# Tuning a nanobody against a helix and its neighbouring loops in TsaE

A helical leucine sat at the heart of this site, surrounded by side chains from the nanobody's framework, CDR2 and CDR3. It belonged to TsaE, a tRNA threonylcarbamoyladenosine biosynthesis protein, here from an unclassified Parcubacteria group organism. All structures and binding outcomes below were computed, with no measured affinities behind them.

Target sequence: MITRSPAETRAAGQAFARQLQAGDVVLLEGPLGSGKTLFVQGIAEGLGASALVTSPSFVLLQEYPLSAERVLRHLDLYRLHDPTVDLDRLGLPELLADPQAITVVEWADRMPVEALAKESRRVHVRFEHGQRENERTLDIDRPQ

Starting nanobody: EVQLVESGGGLVQAGGSLRLSCVASGIPISENIMAWYRQPPGNERDWVATILISFIMYADSVKGRFTVSRDNAKNTLYLQMNSLEPEDTATYYCWDFDTDIWGQGTLVTVSS

Backbone model:
Amino acid sequence: MITRSPAETRAAGQAFARQLQAGDVVLLEGPLGSGKTLFVQGIAEGLGASALVTSPSFVLLQEYPLSAERVLRHLDLYRLHDPTVDLDRLGLPELLADPQAITVVEWADRMPVEALAKESRRVHVRFEHGQRENERTLDIDRPQ
Amino acid sequence: EVQLVESGGGLVQAGGSLRLSCVASGIPISENIMAWYRQPPGNERDWVATILISFIMYADSVKGRFTVSRDNAKNTLYLQMNSLEPEDTATYYCWDFDTDIWGQGTLVTVSS
Repeated sequence: MITRSPAETRAAGQAFARQLQAGDVVLLEGPLGSGKTLFVQGIAEGLGASALVTSPSFVLLQEYPLSAERVLRHLDLYRLHDPTVDLDRLGLPELLADPQAITVVEWADRMPVEALAKESRRVHVRFEHGQRENERTLDIDRPQ
Repeated sequence: EVQLVESGGGLVQAGGSLRLSCVASGIPISENIMAWYRQPPGNERDWVATILISFIMYADSVKGRFTVSRDNAKNTLYLQMNSLEPEDTATYYCWDFDTDIWGQGTLVTVSS
């Protein structure tokens, strides 16, 4: 799909959130400034999160309560030096396996495949800059 | 030079409690990503807990029994261990993400 403004990218995230279930892991890939964090802001709004979502690049992980049983987790792998080692050392594979969480991962191309359980429900979203300055291309590829 | 020093290990009976300390020098810990690990005898290091600025994660095996905290004035990370079980017997380490420095470890032995 193509979006033509920050507002459209955010709205795309909000619409996408309707497809999400607890236990889903959303894997966002794309260059800096491609709209990943705006898309996550839309997801959070669509899920009814009460707090403003900001990029967790500095802090690695932020958590947003959704209900007594669900949580939205926003993970950003940009800061990891060696993702294969760092993910394990930080305890992130156990967190990614939480059946009550919806986890959104920015810079997910840095994540080793073994960090996710084979049976995990995952959705890949690939971002690219479009032909125009405010254009973005979003490719949503839901596995079986 | 950055250094992490754990203390507070020892022998404790099952059901007991123990508090471990990790004193940092050469870095402030107030906003650092840090973790506790443990290494049971003859085994690899296992993740116990990670502390971020506003969030703490725990391994499922220790949830509800262990609590991590910081004392920024003392530059110290704590691990409060309650309801200890023989399976908690291990050398406990603290680790700092940014520096990749480990402490020397402190031995905890839980007897049945």

Numbering runs sequentially along each chain, without an antibody scheme. That leucine was target Leu90, and the nanobody met it with Trp47, Thr50, Trp95 and Phe97. Next door, target Arg89 lay against binder Tyr37, Trp95 and Trp102 and formed a salt bridge with binder Asp100. Each round was built on and compared with the best design so far, called the template.

## CDR1 and CDR3 near target Arg79

Round 1 combined I33M/F97L/D98Y. Ile33 in CDR1 had only grazed target Val59, Leu60, Arg79 and Leu90. In CDR3, Phe97 had rested on target Leu80, Asp86 and Leu90, and Asp98 had paired with Arg79. Predicted affinity fell sharply, and no reliable complex emerged. Losing an aromatic ring and a salt bridge together may have been too much, but no single mutation could be blamed.

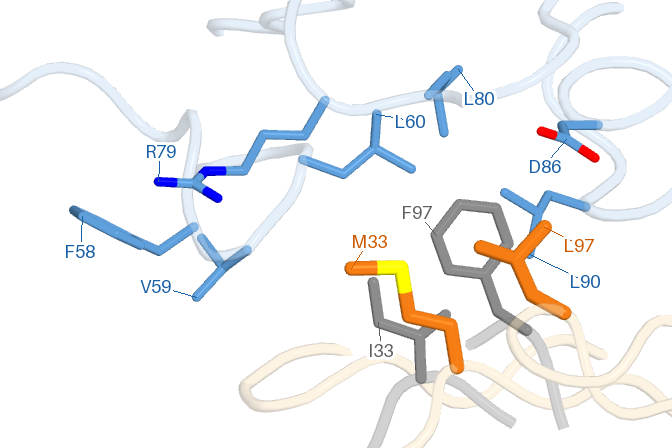
F97L and I33M near target Leu60, Arg79, Leu80 and Leu90, with old side chains gray, new ones orange and target residues blue. These views use one predicted model apiece and draw its polar contacts as dashes; a bond that most other predictions lack is treated as absent in the text.

## CDR2 at target Leu61

Round 2 tried L52A, at a CDR2 leucine that leaned on target Leu61. Predicted binding was greatly reduced. The model could not place the nanobody with confidence, perhaps because alanine was too small to fill this hydrophobic spot or support the loop.

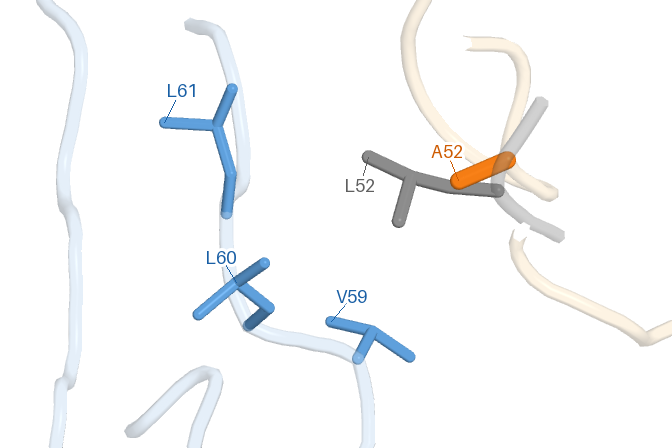
L52A beside target Val59, Leu60 and Leu61.

In round 3, L52M replaced the same neighbour of Leu61. This left predicted binding essentially unchanged. Methionine touched target Leu60 and Leu61, and binder Phe55 picked up target Leu95. Another sizeable nonpolar side chain apparently served equally well, but the template kept leucine.

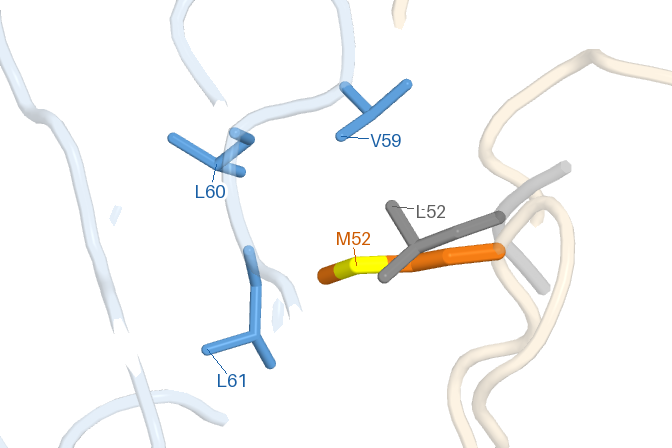
L52M with target Val59, Leu60 and Leu61.

## Around target Arg89 and Leu90

Round 4 introduced W95Q in CDR3, where tryptophan had lain against target Arg89 and Leu90. The result was a steep fall in predicted affinity, with no dependable pose. Glutamine probably could not replace the broad indole face, which suits both arginine and leucine as neighbours.

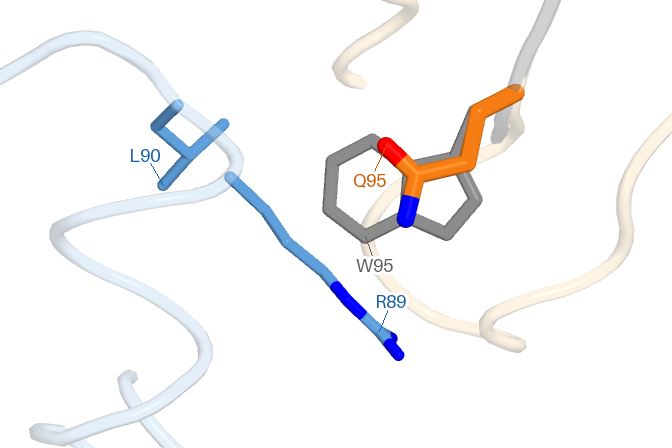
W95Q, overlaid on the template's pose, by target Arg89 and Leu90.

Round 5 tested Y58A, at a CDR2 tyrosine with no persistent target contact. Predicted affinity held about level, and the template stayed. Alanine made no lasting contact either, so the ring seemed dispensable. Binder Leu52 lost touch with target Leu61, suggesting that this particular contact was not essential.

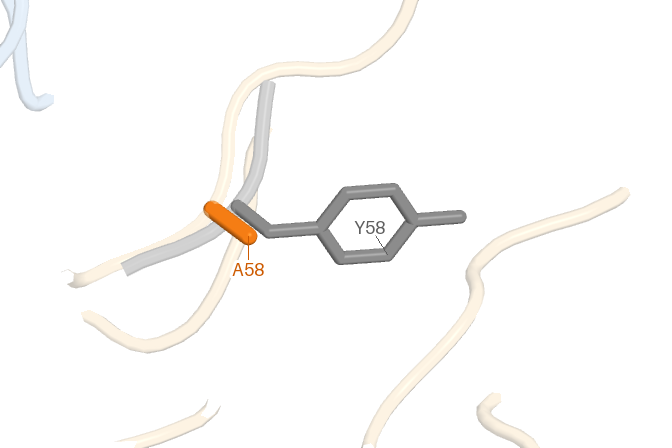
Close-up of Y58A, with no target residue near enough to draw.

Round 6 brought T50D/Y58F/D98R. Thr50 in CDR2 had packed against target Leu90 and hydrogen-bonded to its backbone, Tyr58 had stood clear, and Asp98 had bridged to target Arg79. Predicted binding was severely reduced, and no trustworthy arrangement was found. A carboxylate against Leu90 and an arginine facing Arg79 were both plausible liabilities, though the round could not separate them.

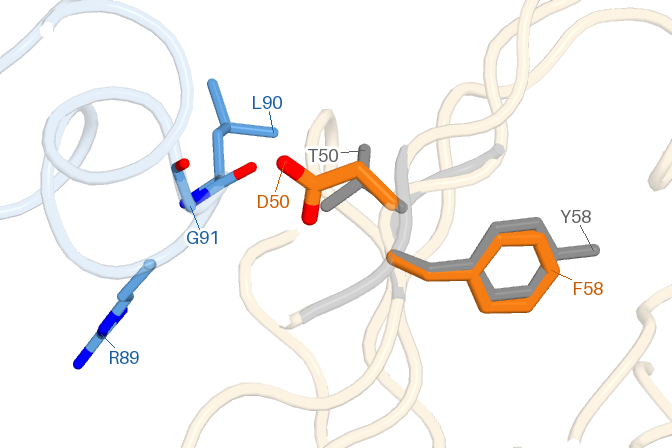
T50D and Y58F, superposed on the template's pose, with target Arg89, Leu90 and Gly91.

## The CDR3 aromatics

F97E, in round 7, replaced the ring touching target Leu80, Asp86 and Leu90. Predicted affinity fell a long way, leaving no credible pose. Glutamate would have stripped nonpolar cover from the leucines while bringing negative charge close to Asp86.

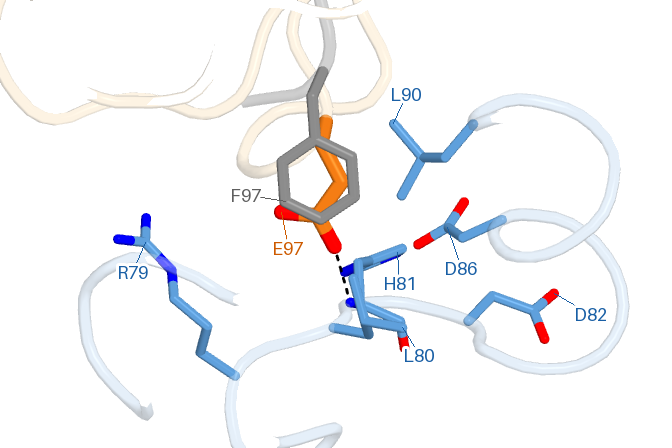
F97E among target Leu80, His81, Asp86 and Leu90.

Round 8 made W95Y, again at the tryptophan against target Arg89 and Leu90. Here predicted binding was heavily reduced, and the docking was uncertain. With glutamine also rejected, the position seemed to need tryptophan's size and shape, beyond aromatic character alone.

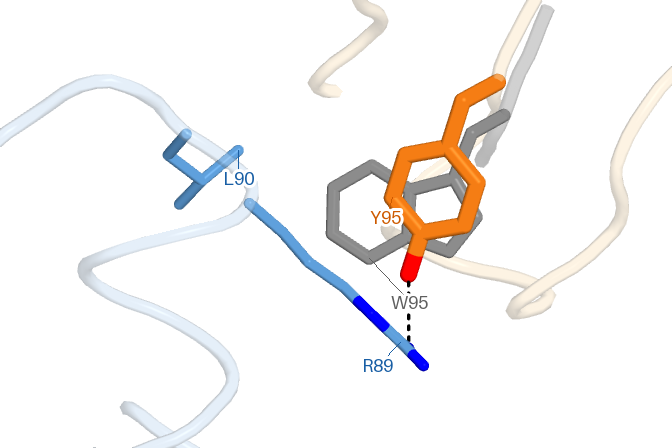
W95Y next to target Arg89 and Leu90.

Round 9 applied F97Y to the phenylalanine lying on target Leu80, Asp86 and Leu90. Predicted binding was improved, and this became the template. Tyr97 packed against target His81, Asp86 and Leu90, and hydrogen-bonded to Asp86 and the His81 backbone. Binder Tyr37 lost its bond to the target Asp88 backbone. Tyrosine probably suited this partly polar pocket by keeping the ring while adding a hydroxyl for the polar rim.

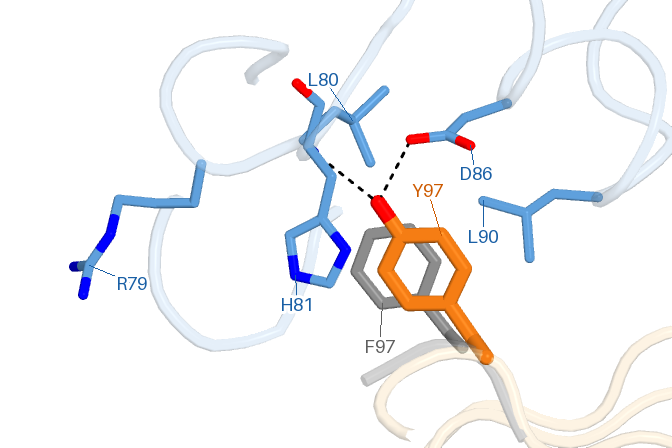
F97Y with target Leu80, His81, Asp86 and Leu90.

## CDR2 along the helix and strand

Round 10 combined T50S/A59I/D98T. Thr50 had supplied packing and a backbone hydrogen bond at target Leu90. Binder Ala59 had just brushed target Glu94, and Asp98, in this model, only skimmed His81. Predicted affinity fell, so the set was dropped.

Ser50 kept the hydrogen bond but lost the packing, Ile59 remained marginal, and Thr98 had no stable partner. Binder Ile33 gained contact with Leu90, while Tyr97 lost its packing on His81 and Leu90. Removing threonine's methyl may have loosened the fit, although that change was not isolated.

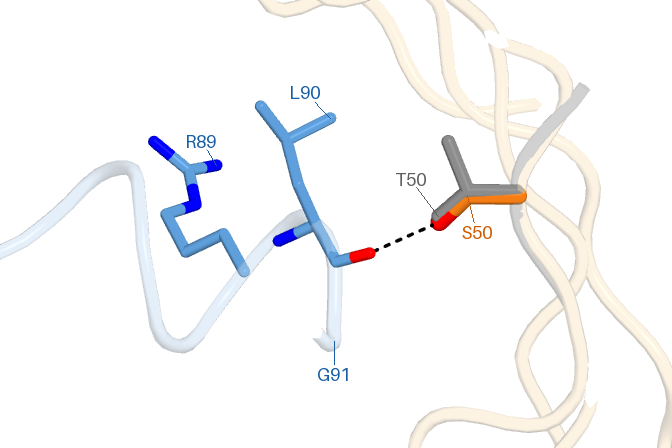
T50S beside target Arg89, Leu90 and Gly91.

Round 11 tried F55I, where the CDR2 phenylalanine had covered target Leu61, Glu63 and Leu95. There was no appreciable change in predicted binding, and the template stood. Isoleucine lay along target Leu61, Gln62 and Glu63, so this strand apparently accepted an aliphatic side chain as readily as a ring.

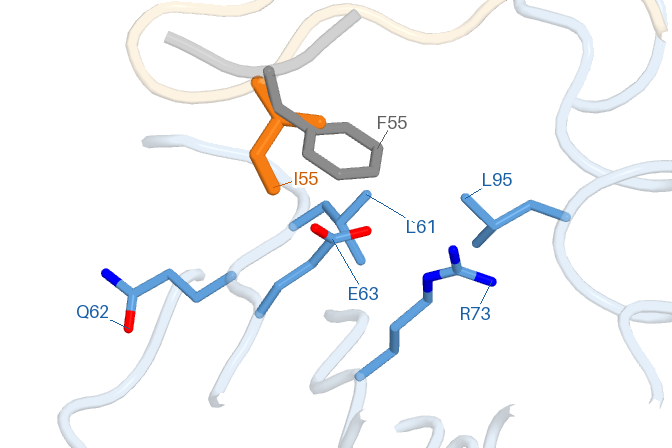
F55I near target Leu61, Gln62, Glu63 and Leu95.

Round 12 grouped L52V/F55I/Y58R. In the template, Leu52 had touched target Leu60 and Leu61, Phe55 had reached Leu61, Glu63 and Leu95, and Tyr58 had lacked a regular partner. Predicted affinity rose, and all three mutations were carried forward.

Val52 touched Leu60, Ile55 followed the strand from Leu61 to Glu63, and Arg58 stayed clear. Binder Ile33 gained target Leu60, while binder Ile53 lost target Val59 and binder Asp60 lost its backbone bond to target Glu94. Compact branched side chains may have seated CDR2 better. However, F55I alone had been neutral, and the contacts did not identify the source of the gain.

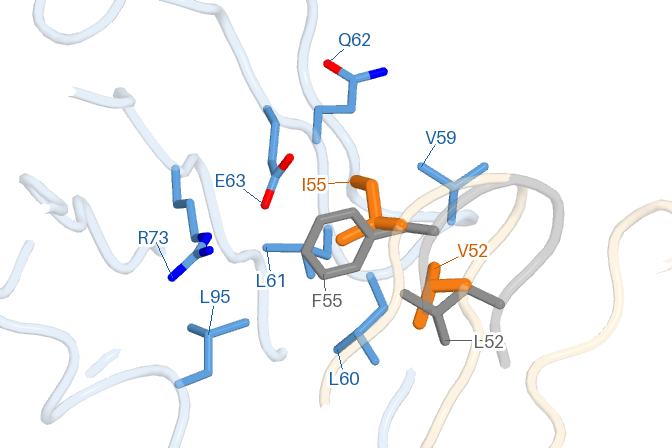
F55I and L52V against target Leu60, Leu61, Gln62 and Glu63.

## Both sides of target Leu90

Round 13 was I55T/R58N/Y97R. Ile55 had lain on the target strand, and Arg58 had made no steady contact. Tyr97 had packed among target Leu80, His81, Asp86 and Leu90, hydrogen-bonding to His81 and Asp86. Predicted binding was drastically reduced, without a convincing pose. Arginine might have paired with Asp86, but probably filled the ring's space poorly, and the polar Thr55 could also have contributed.

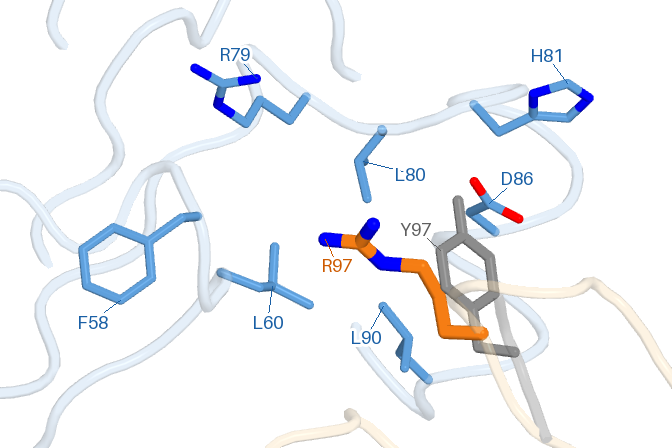
Y97R amid target Leu80, His81, Asp86 and Leu90.

In round 14, R58A/Y97Q/D98N altered the unengaged Arg58, the same hydrogen-bonded tyrosine, and Asp98, which in this template paired with target Arg79. A large fall in predicted affinity followed, with the binding mode unresolved. Glutamine could offer hydrogen bonds but no ring, which fitted the pattern at position 97 without proving it the cause.

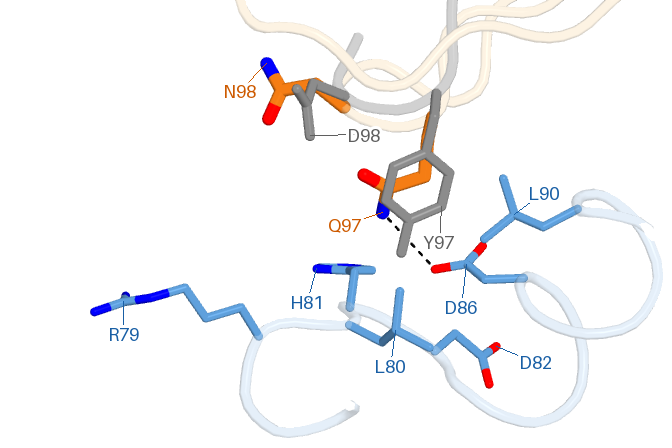
Y97Q and D98N near target Arg79, Leu80, His81 and Asp86.

Round 15 made M57I in CDR2, where methionine had reached target Leu61, Leu92 and Leu95. Predicted affinity rose, making this the template. Ile57 packed only against Leu95, so the contacts did not explain the gain. Possibly the stiffer, branched side chain cost less to order on binding or steadied the loop.

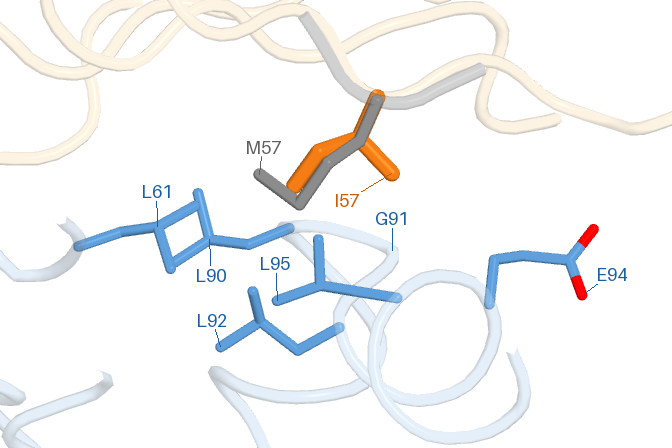
M57I with target Leu61, Leu92 and Leu95.

Round 16 tested I33T/T50D/R58Y. Ile33 had by then settled against target Leu60, Arg79 and Leu90, Thr50 still held Leu90 through packing and a backbone bond, and Arg58 grazed Glu94. Predicted binding was strongly reduced, and no pose could be trusted. Both mutations near Leu90 added polarity to a nonpolar patch. Aspartate at position 50 had now appeared in two poor designs, though never alone.

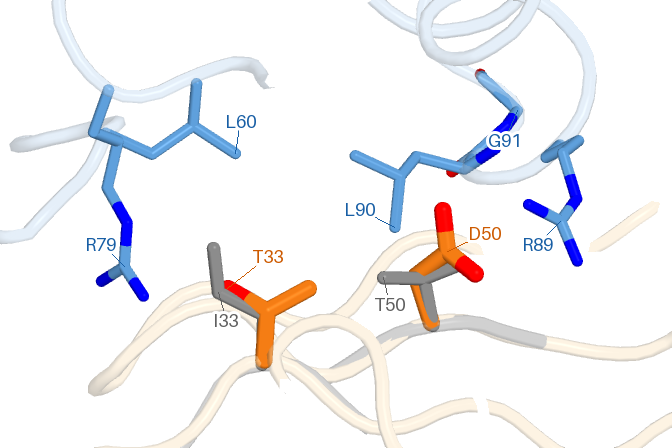
T50D and I33T, placed on the template's pose, near target Leu60, Arg79 and Leu90.

## The CDR3 edge at target Arg79

Round 17 used D98K to reverse the charge of the aspartate paired with target Arg79. Predicted binding was effectively unchanged, and the template kept aspartate. Lys98 barely reached target His81, and binder Ile33 lost contact with Arg79. The salt bridge thus seemed to contribute little, making its loss an unlikely main cause of the earlier declines.

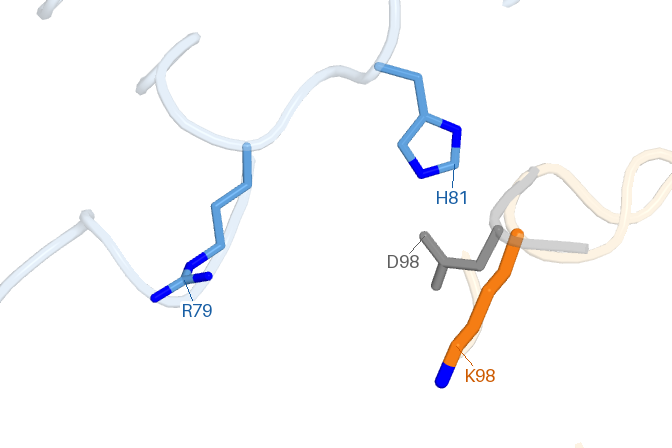
D98K beside target Arg79 and His81.

## What this surface wants

The best design came from round 15 and carried L52V/F55I/M57I/Y58R/F97Y. Its predicted binding was greatly improved over the start, with a confidently modelled interface.

Final nanobody: EVQLVESGGGLVQAGGSLRLSCVASGIPISENIMAWYRQPPGNERDWVATIVISIIIRADSVKGRFTVSRDNAKNTLYLQMNSLEPEDTATYYCWDYDTDIWGQGTLVTVSS

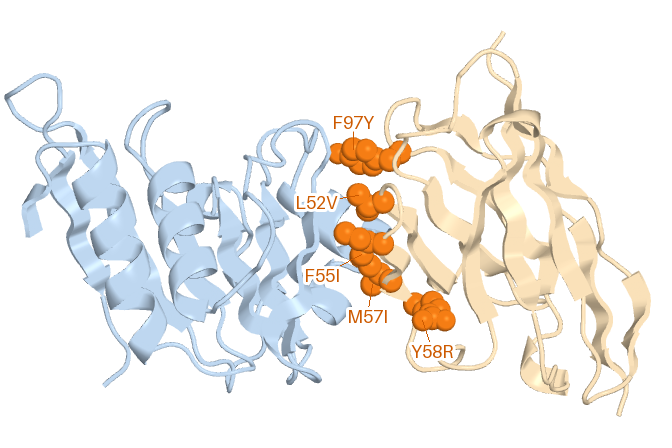
The final complex, with the target pale blue, the binder pale orange and side chains differing from the start as orange spheres.

The predictions favored a close-fitting, largely nonpolar cover for target Leu90 and Arg89. Binder Trp95 was central, and even tyrosine was a poor substitute. Position 97 did best with tyrosine, whose ring met the leucines while its hydroxyl could reach Asp86 and the His81 backbone. Binder Ile33 and Thr50 looked worth keeping, though they were only changed in combinations. Binder Tyr37, Trp47 and Asp100 also held this helix but went untested.

Along target Leu60, Leu61 and Leu95, the models preferred medium-sized hydrophobic side chains, ending with binder Val52, Ile55 and Ile57. Binder positions 58 and 98 appeared more forgiving. The predictions argued against alanine at 52, replacing Trp95 and removing the ring at 97, and more tentatively against putting charge at 50.